Designing a minibinder for dimethylargininase, a few mutations at a time

The surface this binder covers lies toward the C-terminal end of dimethylargininase. It is a patch of strands rich in leucine, isoleucine and valine, bordered by loops and a short helical stretch with charged side chains. The binder, 65 residues long, lays its own strands across it.

The target sequence is: DGVPGVEAMKRVLESLNLNMVEMVDENATLDGGDVLFTGREFFVGLSKRTNQRGAEILADTFKDYAVSTVPVHDSLHLKSFCSMAGPNLIAIGSSEAAQKALKTMQQMSDHRYDKLTVPDDAAANCIYLNIPSKGHVLLHRAPEEYPESAKVFEKLKDHMLIPIANTELEKVDGALTCCSVLINKTSEL

The starting binder is: FKFVYDEEFDTAYVELDEDDYNLTILMFRSDGADMGVIYSEREDRIYIYIYDKENGTTTETVTPA

Here is the predicted structure of the unmutated complex.
Amino acid sequence: DGVPGVEAMKRVLESLNLNMVEMVDENATLDGGDVLFTGREFFVGLSKRTNQRGAEILADTFKDYAVSTVPVHDSLHLKSFCSMAGPNLIAIGSSEAAQKALKTMQQMSDHRYDKLTVPDDAAANCIYLNIPSKGHVLLHRAPEEYPESAKVFEKLKDHMLIPIANTELEKVDGALTCCSVLINKTSEL
Amino acid sequence: FKFVYDEEFDTAYVELDEDDYNLTILMFRSDGADMGVIYSEREDRIYIYIYDKENGTTTETVTPA
Repeated sequence: DGVPGVEAMKRVLESLNLNMVEMVDENATLDGGDVLFTGREFFVGLSKRTNQRGAEILADTFKDYAVSTVPVHDSLHLKSFCSMAGPNLIAIGSSEAAQKALKTMQQMSDHRYDKLTVPDDAAANCIYLNIPSKGHVLLHRAPEEYPESAKVFEKLKDHMLIPIANTELEKVDGALTCCSVLINKTSEL
Repeated sequence: FKFVYDEEFDTAYVELDEDDYNLTILMFRSDGADMGVIYSEREDRIYIYIYDKENGTTTETVTPA
């Protein structure tokens, strides 16, 4: 990685570059809440805010990764009921719609993902981080709002669990992970 | 370090001090908010900041406190 100020500038420019690609194609829509990256491949929900053209642009931007589309109904996004909770682990809601979407994703993929089923669909929207010097970290909806689903996440003994109020976490539901920067005093200037 | 908002690009970022080292920084961007997750290996702490672009407010979560 680079000098701190340079890396911050680089991240801003990378984010602008992605936004400019989306703006160039006026017929394409892509909501970050419909984009699930597993570490191996992308699943893109086709919703009111994400269309086929948007998914195609994502695939053109990230040519090294397979992109599969999954229909999403009722004004929902794909991440309204699923997200990653571990390196091979998909958190998934208990509703019929959530389970159907998971089945579709598994049918489209050559890889078999483990699942962690939670009773509240909304609580399946969590943020999994693998921080090299720390390990597995999971940001999840706080037990004050989703106590039963929080109990399921508590079974993940290899994770650092960070409960965050739903009102705060929903603000970033559509966020795409931009980049990571490692700052190491001894090797990265 | 500081979690700061840049009005020109409508984005948040992490500004480092001279004595900041062994940090892992992850940034998440959306239309309405930006989130920064900073792991400090020195402190063994994770800092989470969410900047609300609509309200102009930032929340902080630190674990362990």

Every structure and change in binding described here is a computational prediction, and none is an experimental observation. Each variant is built on the working design, the best so far, and replaces it only if it comes out ahead.

What happens with Y21F, I25K and F28M together? Predicted affinity is far lower, and the variant finds no reliable placement on the target. In the starting binder, Tyr21 rests against the target's Lys185, Ile25 makes a backbone hydrogen bond with its Val181, and Phe28 covers its Ile127 and Leu129. A charge in this binding strand or the loss of the aromatic ring could be responsible.

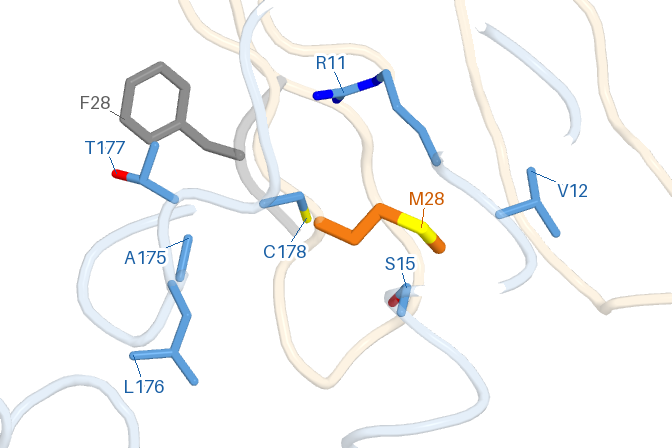
F28M near the target's Ala175, Leu176 and Thr177, with the variant laid onto the earlier pose, the old side chain gray, the new one orange and target residues blue. Here and below, any dashes link polar atoms that lie close in one sampled model; the text goes by what most predictions agree on, which may be fewer bonds.

How does the binder take R29Q and I48M? The pair is predicted to impair binding severely, again leaving no dependable pose. The binder's Arg29 bonds to the target's Leu176 through its backbone, which glutamine could also do. Its Ile48 sits among the target's Leu139, Ile162 and Ile164, where flexible methionine may fit less well than a branched side chain that favors strands.

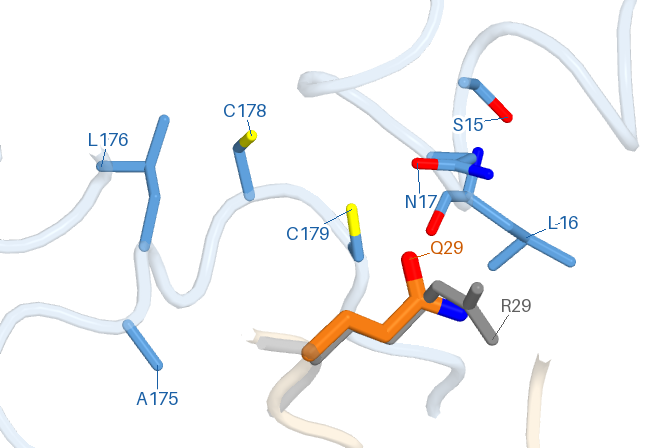
R29Q with the target's Leu176, Cys178 and Cys179.

What about L26M with D52E? These are expected to hurt badly, and the complex cannot be modelled with confidence. The binder's Leu26 lies against the target's Leu129, Ile131 and Ser180, while its Asp52 forms a salt bridge with the target's Lys171. Both mutations keep the general chemistry, so the cost may lie in shape and reach.

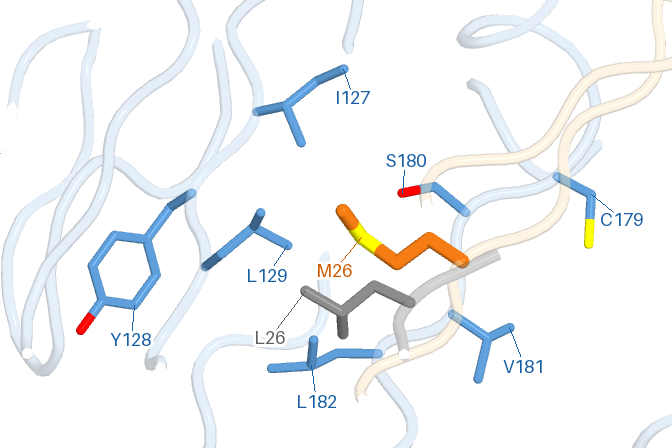
L26M with the target's Leu129, Ser180 and Val181.

What comes of Y21E, T61Q and T63N? They are predicted to improve binding, and all three enter the working design. Glu21 stays against the target's Lys185, where a negative charge plausibly suits, although no salt bridge appears. Thr61 only grazed the target's Ile162, whereas the longer Gln61 hydrogen bonds to the backbone of its Pro163. Binder position 63 trades the target's Met160 for Ile162.

Elsewhere, the binder's Leu26 loses the target's Ile131, and its Ile50 loses Lys171. The new hydrogen bond is an appealing explanation for the gain, but no variant tests it alone.

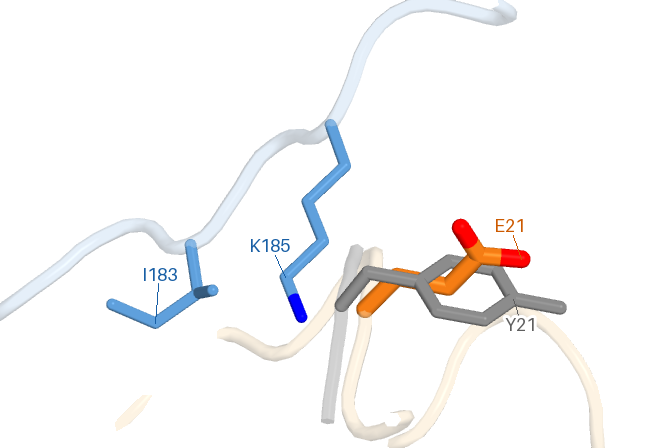
Y21E with the target's Ile183 and Lys185.

Where do L23I and R29L lead? Predicted affinity is lower, so the working design stands. The binder's Leu23 leaned on the target's Ile183 and hydrogen bonded to its backbone, while Ile23 only brushes it. Arg29 had a backbone bond to the target's Leu176 and contact with Cys178, and Leu29 keeps neither firmly. Side chains apparently influence how well the backbones pair, here at both ends of one binder strand.

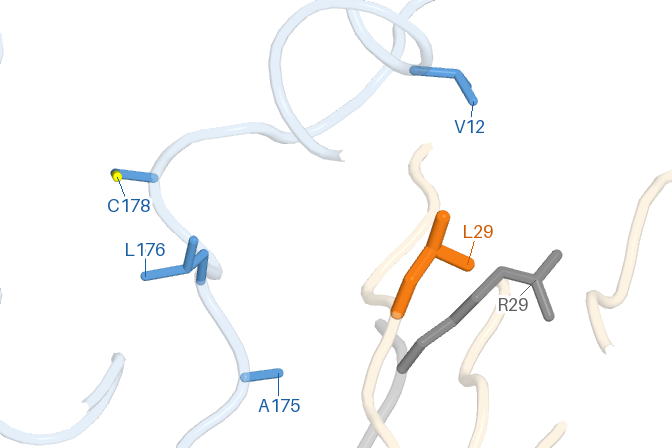
R29L with the target's Val12, Ala175, Leu176 and Cys178.

How do two loop mutations, F9R and L16P, fare? They are expected to help and are carried forward. Binder position 9 has no lasting contact with the target before or after, and Pro16 rests on the target's Ile183 just as leucine did. The contacts do not explain the gain, though proline might stiffen the loop.

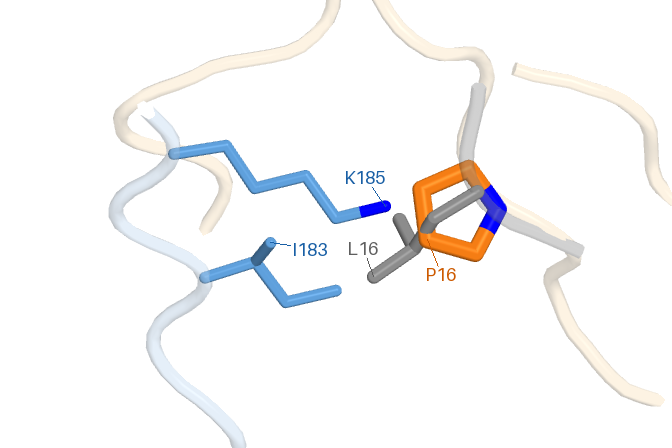
L16P with the target's Ile183 and Lys185, the old binder laid onto the new pose.

What do D19M and I46W do? Predicted affinity falls steeply, with no trustworthy pose. The binder's Asp19 is in a loop with no stable hold on the target, but its Ile46 nestles among the target's Val137, Met160 and Ile162. Tryptophan may simply be too bulky for that hydrophobic cluster.

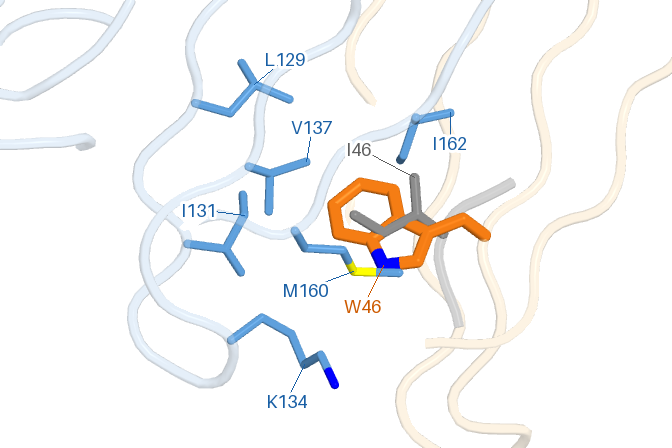
I46W with the target's Val137, Met160 and Ile162.

And M27N, S30Q and N63Q? This set is predicted to impair binding heavily. The binder's Met27 touched the target's Cys179 and paired with its backbone, whereas Asn27 has no persistent contact. Ser30 hydrogen bonded to the backbone of the target's Lys171 and sat against Ala175, but Gln30 merely leans on Val172. Gln63 keeps the contact with the target's Ile162.

The binder's Thr59 also loses its hydrogen bond to the target's Glu168, and Phe28 and Ile48 give up some packing. Asparagine's poor fit to strands and glutamine's extra length at position 30 are both plausible causes.

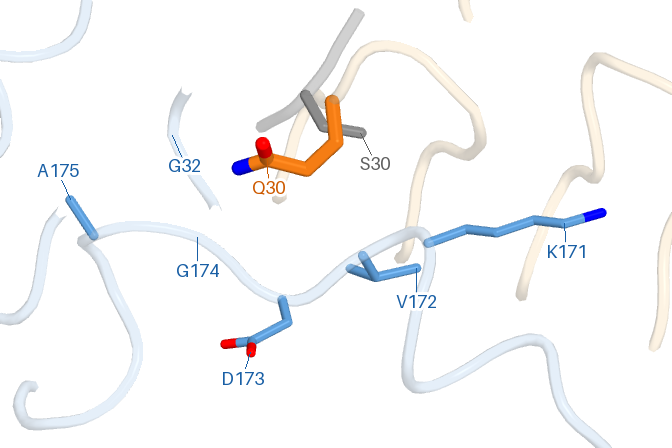
S30Q with the target's Lys171, Val172 and Ala175.

What follows from E18N, F28N and E41T? Predicted affinity is much lower, and the binder shifts on the target. Its Phe28 covered the target's Ile127, Leu129 and Cys178, while the small, polar Asn28 touches Leu176 instead. Binder position 18 remains uninvolved, and position 41 loses a faint contact with the target's Ser133. Other contacts are reshuffled, which suggests that the phenyl ring helps seat the binder.

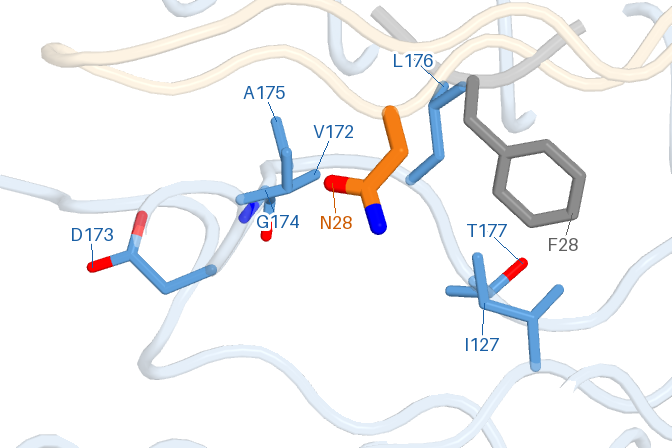
F28N with the target's Ile127, Leu176 and Thr177.

How does a variant with P16Q, L26R and D52A compare? It is expected to hurt binding greatly and yields no credible pose. The mutations remove the binder's proline from beside the target's Ile183, put a charge where Leu26 met the target's Leu129 and Ile131, and delete the acid that paired with its Lys171. Any of these could be costly.

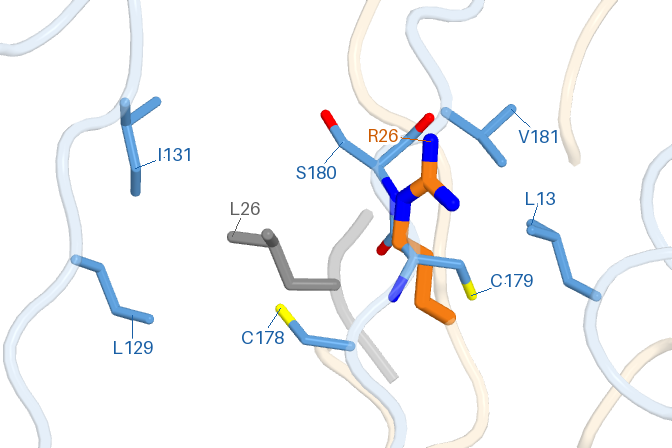
L26R with the target's Leu129, Ile131 and Ser180, the variant laid onto the earlier pose.

What is the effect of E7P and L26Y? Predicted affinity is higher, and both join the working design. Binder position 7 makes no sustained contact either way. Tyr26 keeps leucine's contacts with the target's Leu129 and Ile131, and exchanges Cys178 and Ser180 for Cys179. The binder's Ile25 and Met27 gain backbone bonds to the target's Ser180 and Cys178. Its Met35 moves from the target's Leu139 to Leu169, and its Phe28 leaves Leu129.

A broad ring may cover this hydrophobic strand while letting the backbones pair well, though the proline could contribute too.

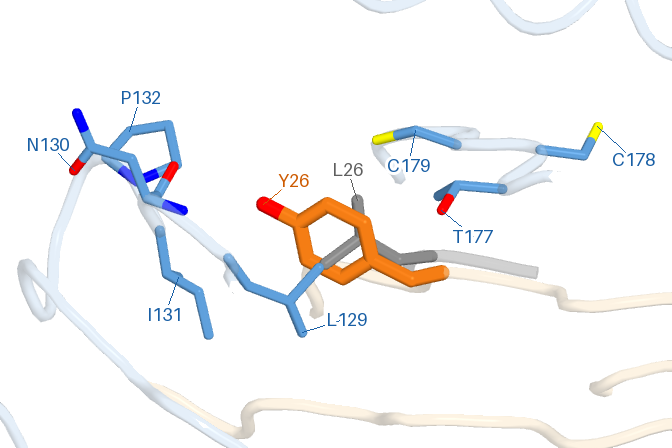
L26Y with the target's Leu129, Ile131 and Cys179.

What if R29L is paired with I50H? The combination is predicted to impair binding sharply, and the pose moves. Binder position 29 is only lightly engaged before and after. Ile50 rested against the target's Glu168, whereas His50 just skims Ile164. The binder's Ser30 loses its bond to the target's Lys171 and its Met35 loses Val172, while Tyr39 and Ile46 gain contacts around the target's Ile131 to Lys134. Histidine may unsettle the helical side, but R29L was also part of an earlier setback.

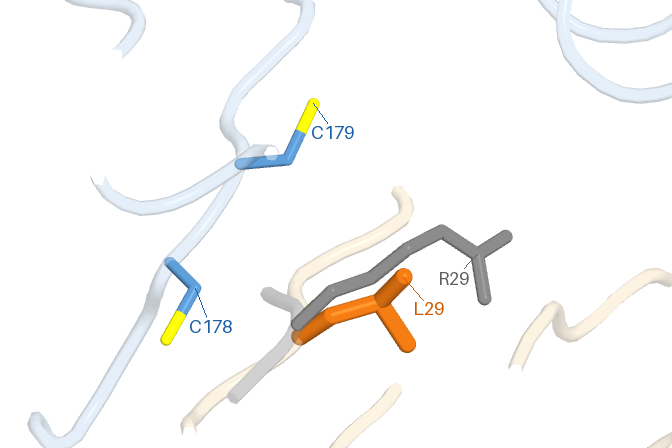
R29L with the target's Cys178 and Cys179, the old binder laid onto the new pose.

How do Y26R, A33V and I50A turn out? Predicted affinity drops a long way, and no convincing pose emerges. Arginine again brings a charge to the target's Leu129 and Ile131. Valine adds bulk where the binder's Ala33 meets the target's Lys171, and Ala50 has less reach toward its Glu168. Both variants with Arg26 fare badly, consistent with that site preferring an uncharged side chain.

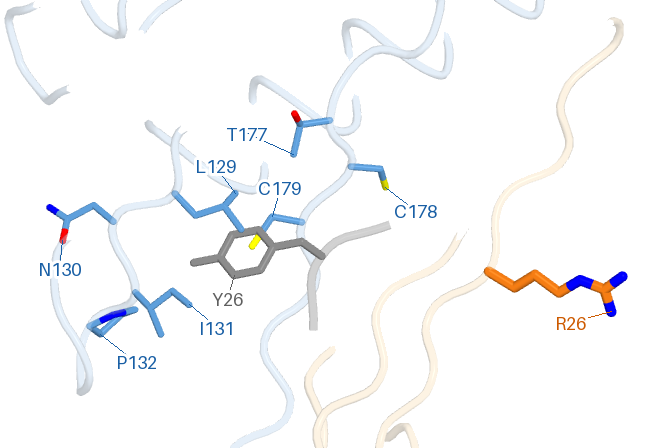
Y26R with the target's Leu129, Ile131 and Cys179, the variant laid onto the earlier pose.

What about R29K, D34V and T59S? They are expected to hurt by a wide margin. The binder's Lys29 grazes the target's Ala175 and Leu176 much as arginine did, and position 34 has no firm contact either way. Ser59 keeps the hydrogen bond to the target's Glu168 but, lacking threonine's methyl group, loses the packing. The binder's Met35, Glu41 and Ile48 each shed contact, while Ile50 gains the target's Lys171. These modest changes do not fully explain so large a drop.

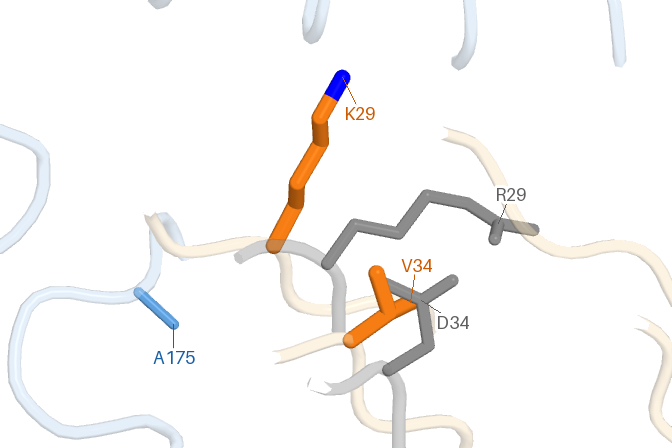
R29K and D34V, with the target's Ala175.

What happens when F28T accompanies I46W? Binding is predicted to be far weaker, and the binder's position becomes uncertain. Threonine removes the ring that lay against the target's Ile127 and Thr177, and tryptophan again enlarges the side chain facing its Val137, Met160 and Ile162. Both positions figure in earlier losses, so either could be the cause.

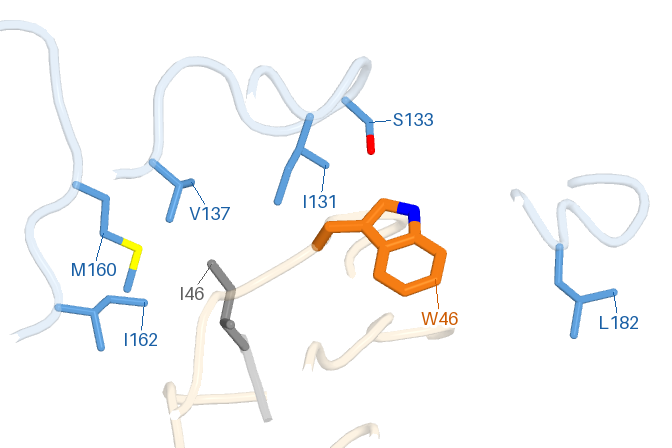
I46W with the target's Val137, Met160 and Ile162, the variant laid onto the earlier pose.

Where do R29K and G32L leave things? Predicted affinity is essentially unchanged, and the working design stays as it is. The binder's Lys29 makes a backbone bond to the target's Leu176, and Leu32 lightly touches the target's Lys171, where glycine had no regular contact. Lysine seems tolerable at position 29, which points toward D34V or T59S in the earlier loss, unless Leu32 is compensating.

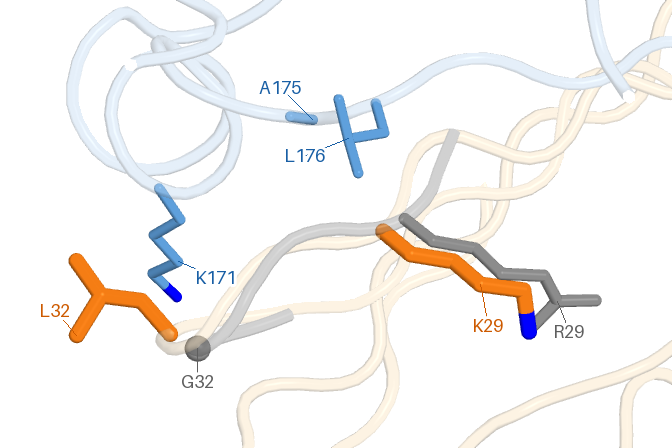
R29K and G32L with the target's Lys171, Ala175 and Leu176.

The best design therefore carries E7P, F9R, L16P, Y21E, L26Y, T61Q and T63N. It has a confidently modelled interface and is predicted to bind far better than the starting binder.

Its sequence is: FKFVYDPERDTAYVEPDEDDENLTIYMFRSDGADMGVIYSEREDRIYIYIYDKENGTTTEQVNPA

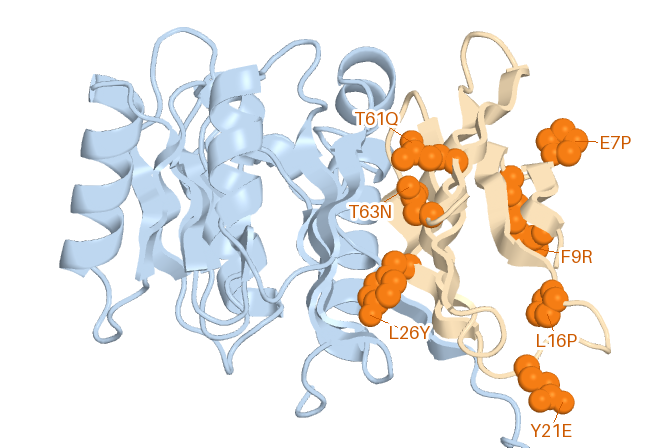
The final complex, with the target pale blue, the binder pale orange and side chains that differ from the start as orange spheres.

So what does this target want? The predictions favor a binder strand whose positions 23, 25 and 27 pair with the backbone of the target's Leu182, Ser180 and Cys178. They favor aromatic rings on that strand, with Tyr26 over the target's Leu129 and Ile131 and Phe28 against its Ile127. Nearby, medium-sized branched side chains, the binder's Ile46 and Ile48, suit the cluster of Val137, Leu139, Met160, Ile162 and Ile164 on the target.

Around this core, the favored design is small or precisely polar. The binder's Ser30, Ala33 and Asp52 gather at the target's Lys171, and its Ile50 and Thr59 meet Glu168. Its Asp44 pairs with the target's Lys134, and its Gln61 reaches the backbone of Pro163.

The predictions argue against arginine at binder position 26, losing the ring at 28, tryptophan at 46, leucine at 29, and disturbing the residues that face the target's Glu168 and Lys171. Since every mutation arrives with others, these preferences are inferences from combinations.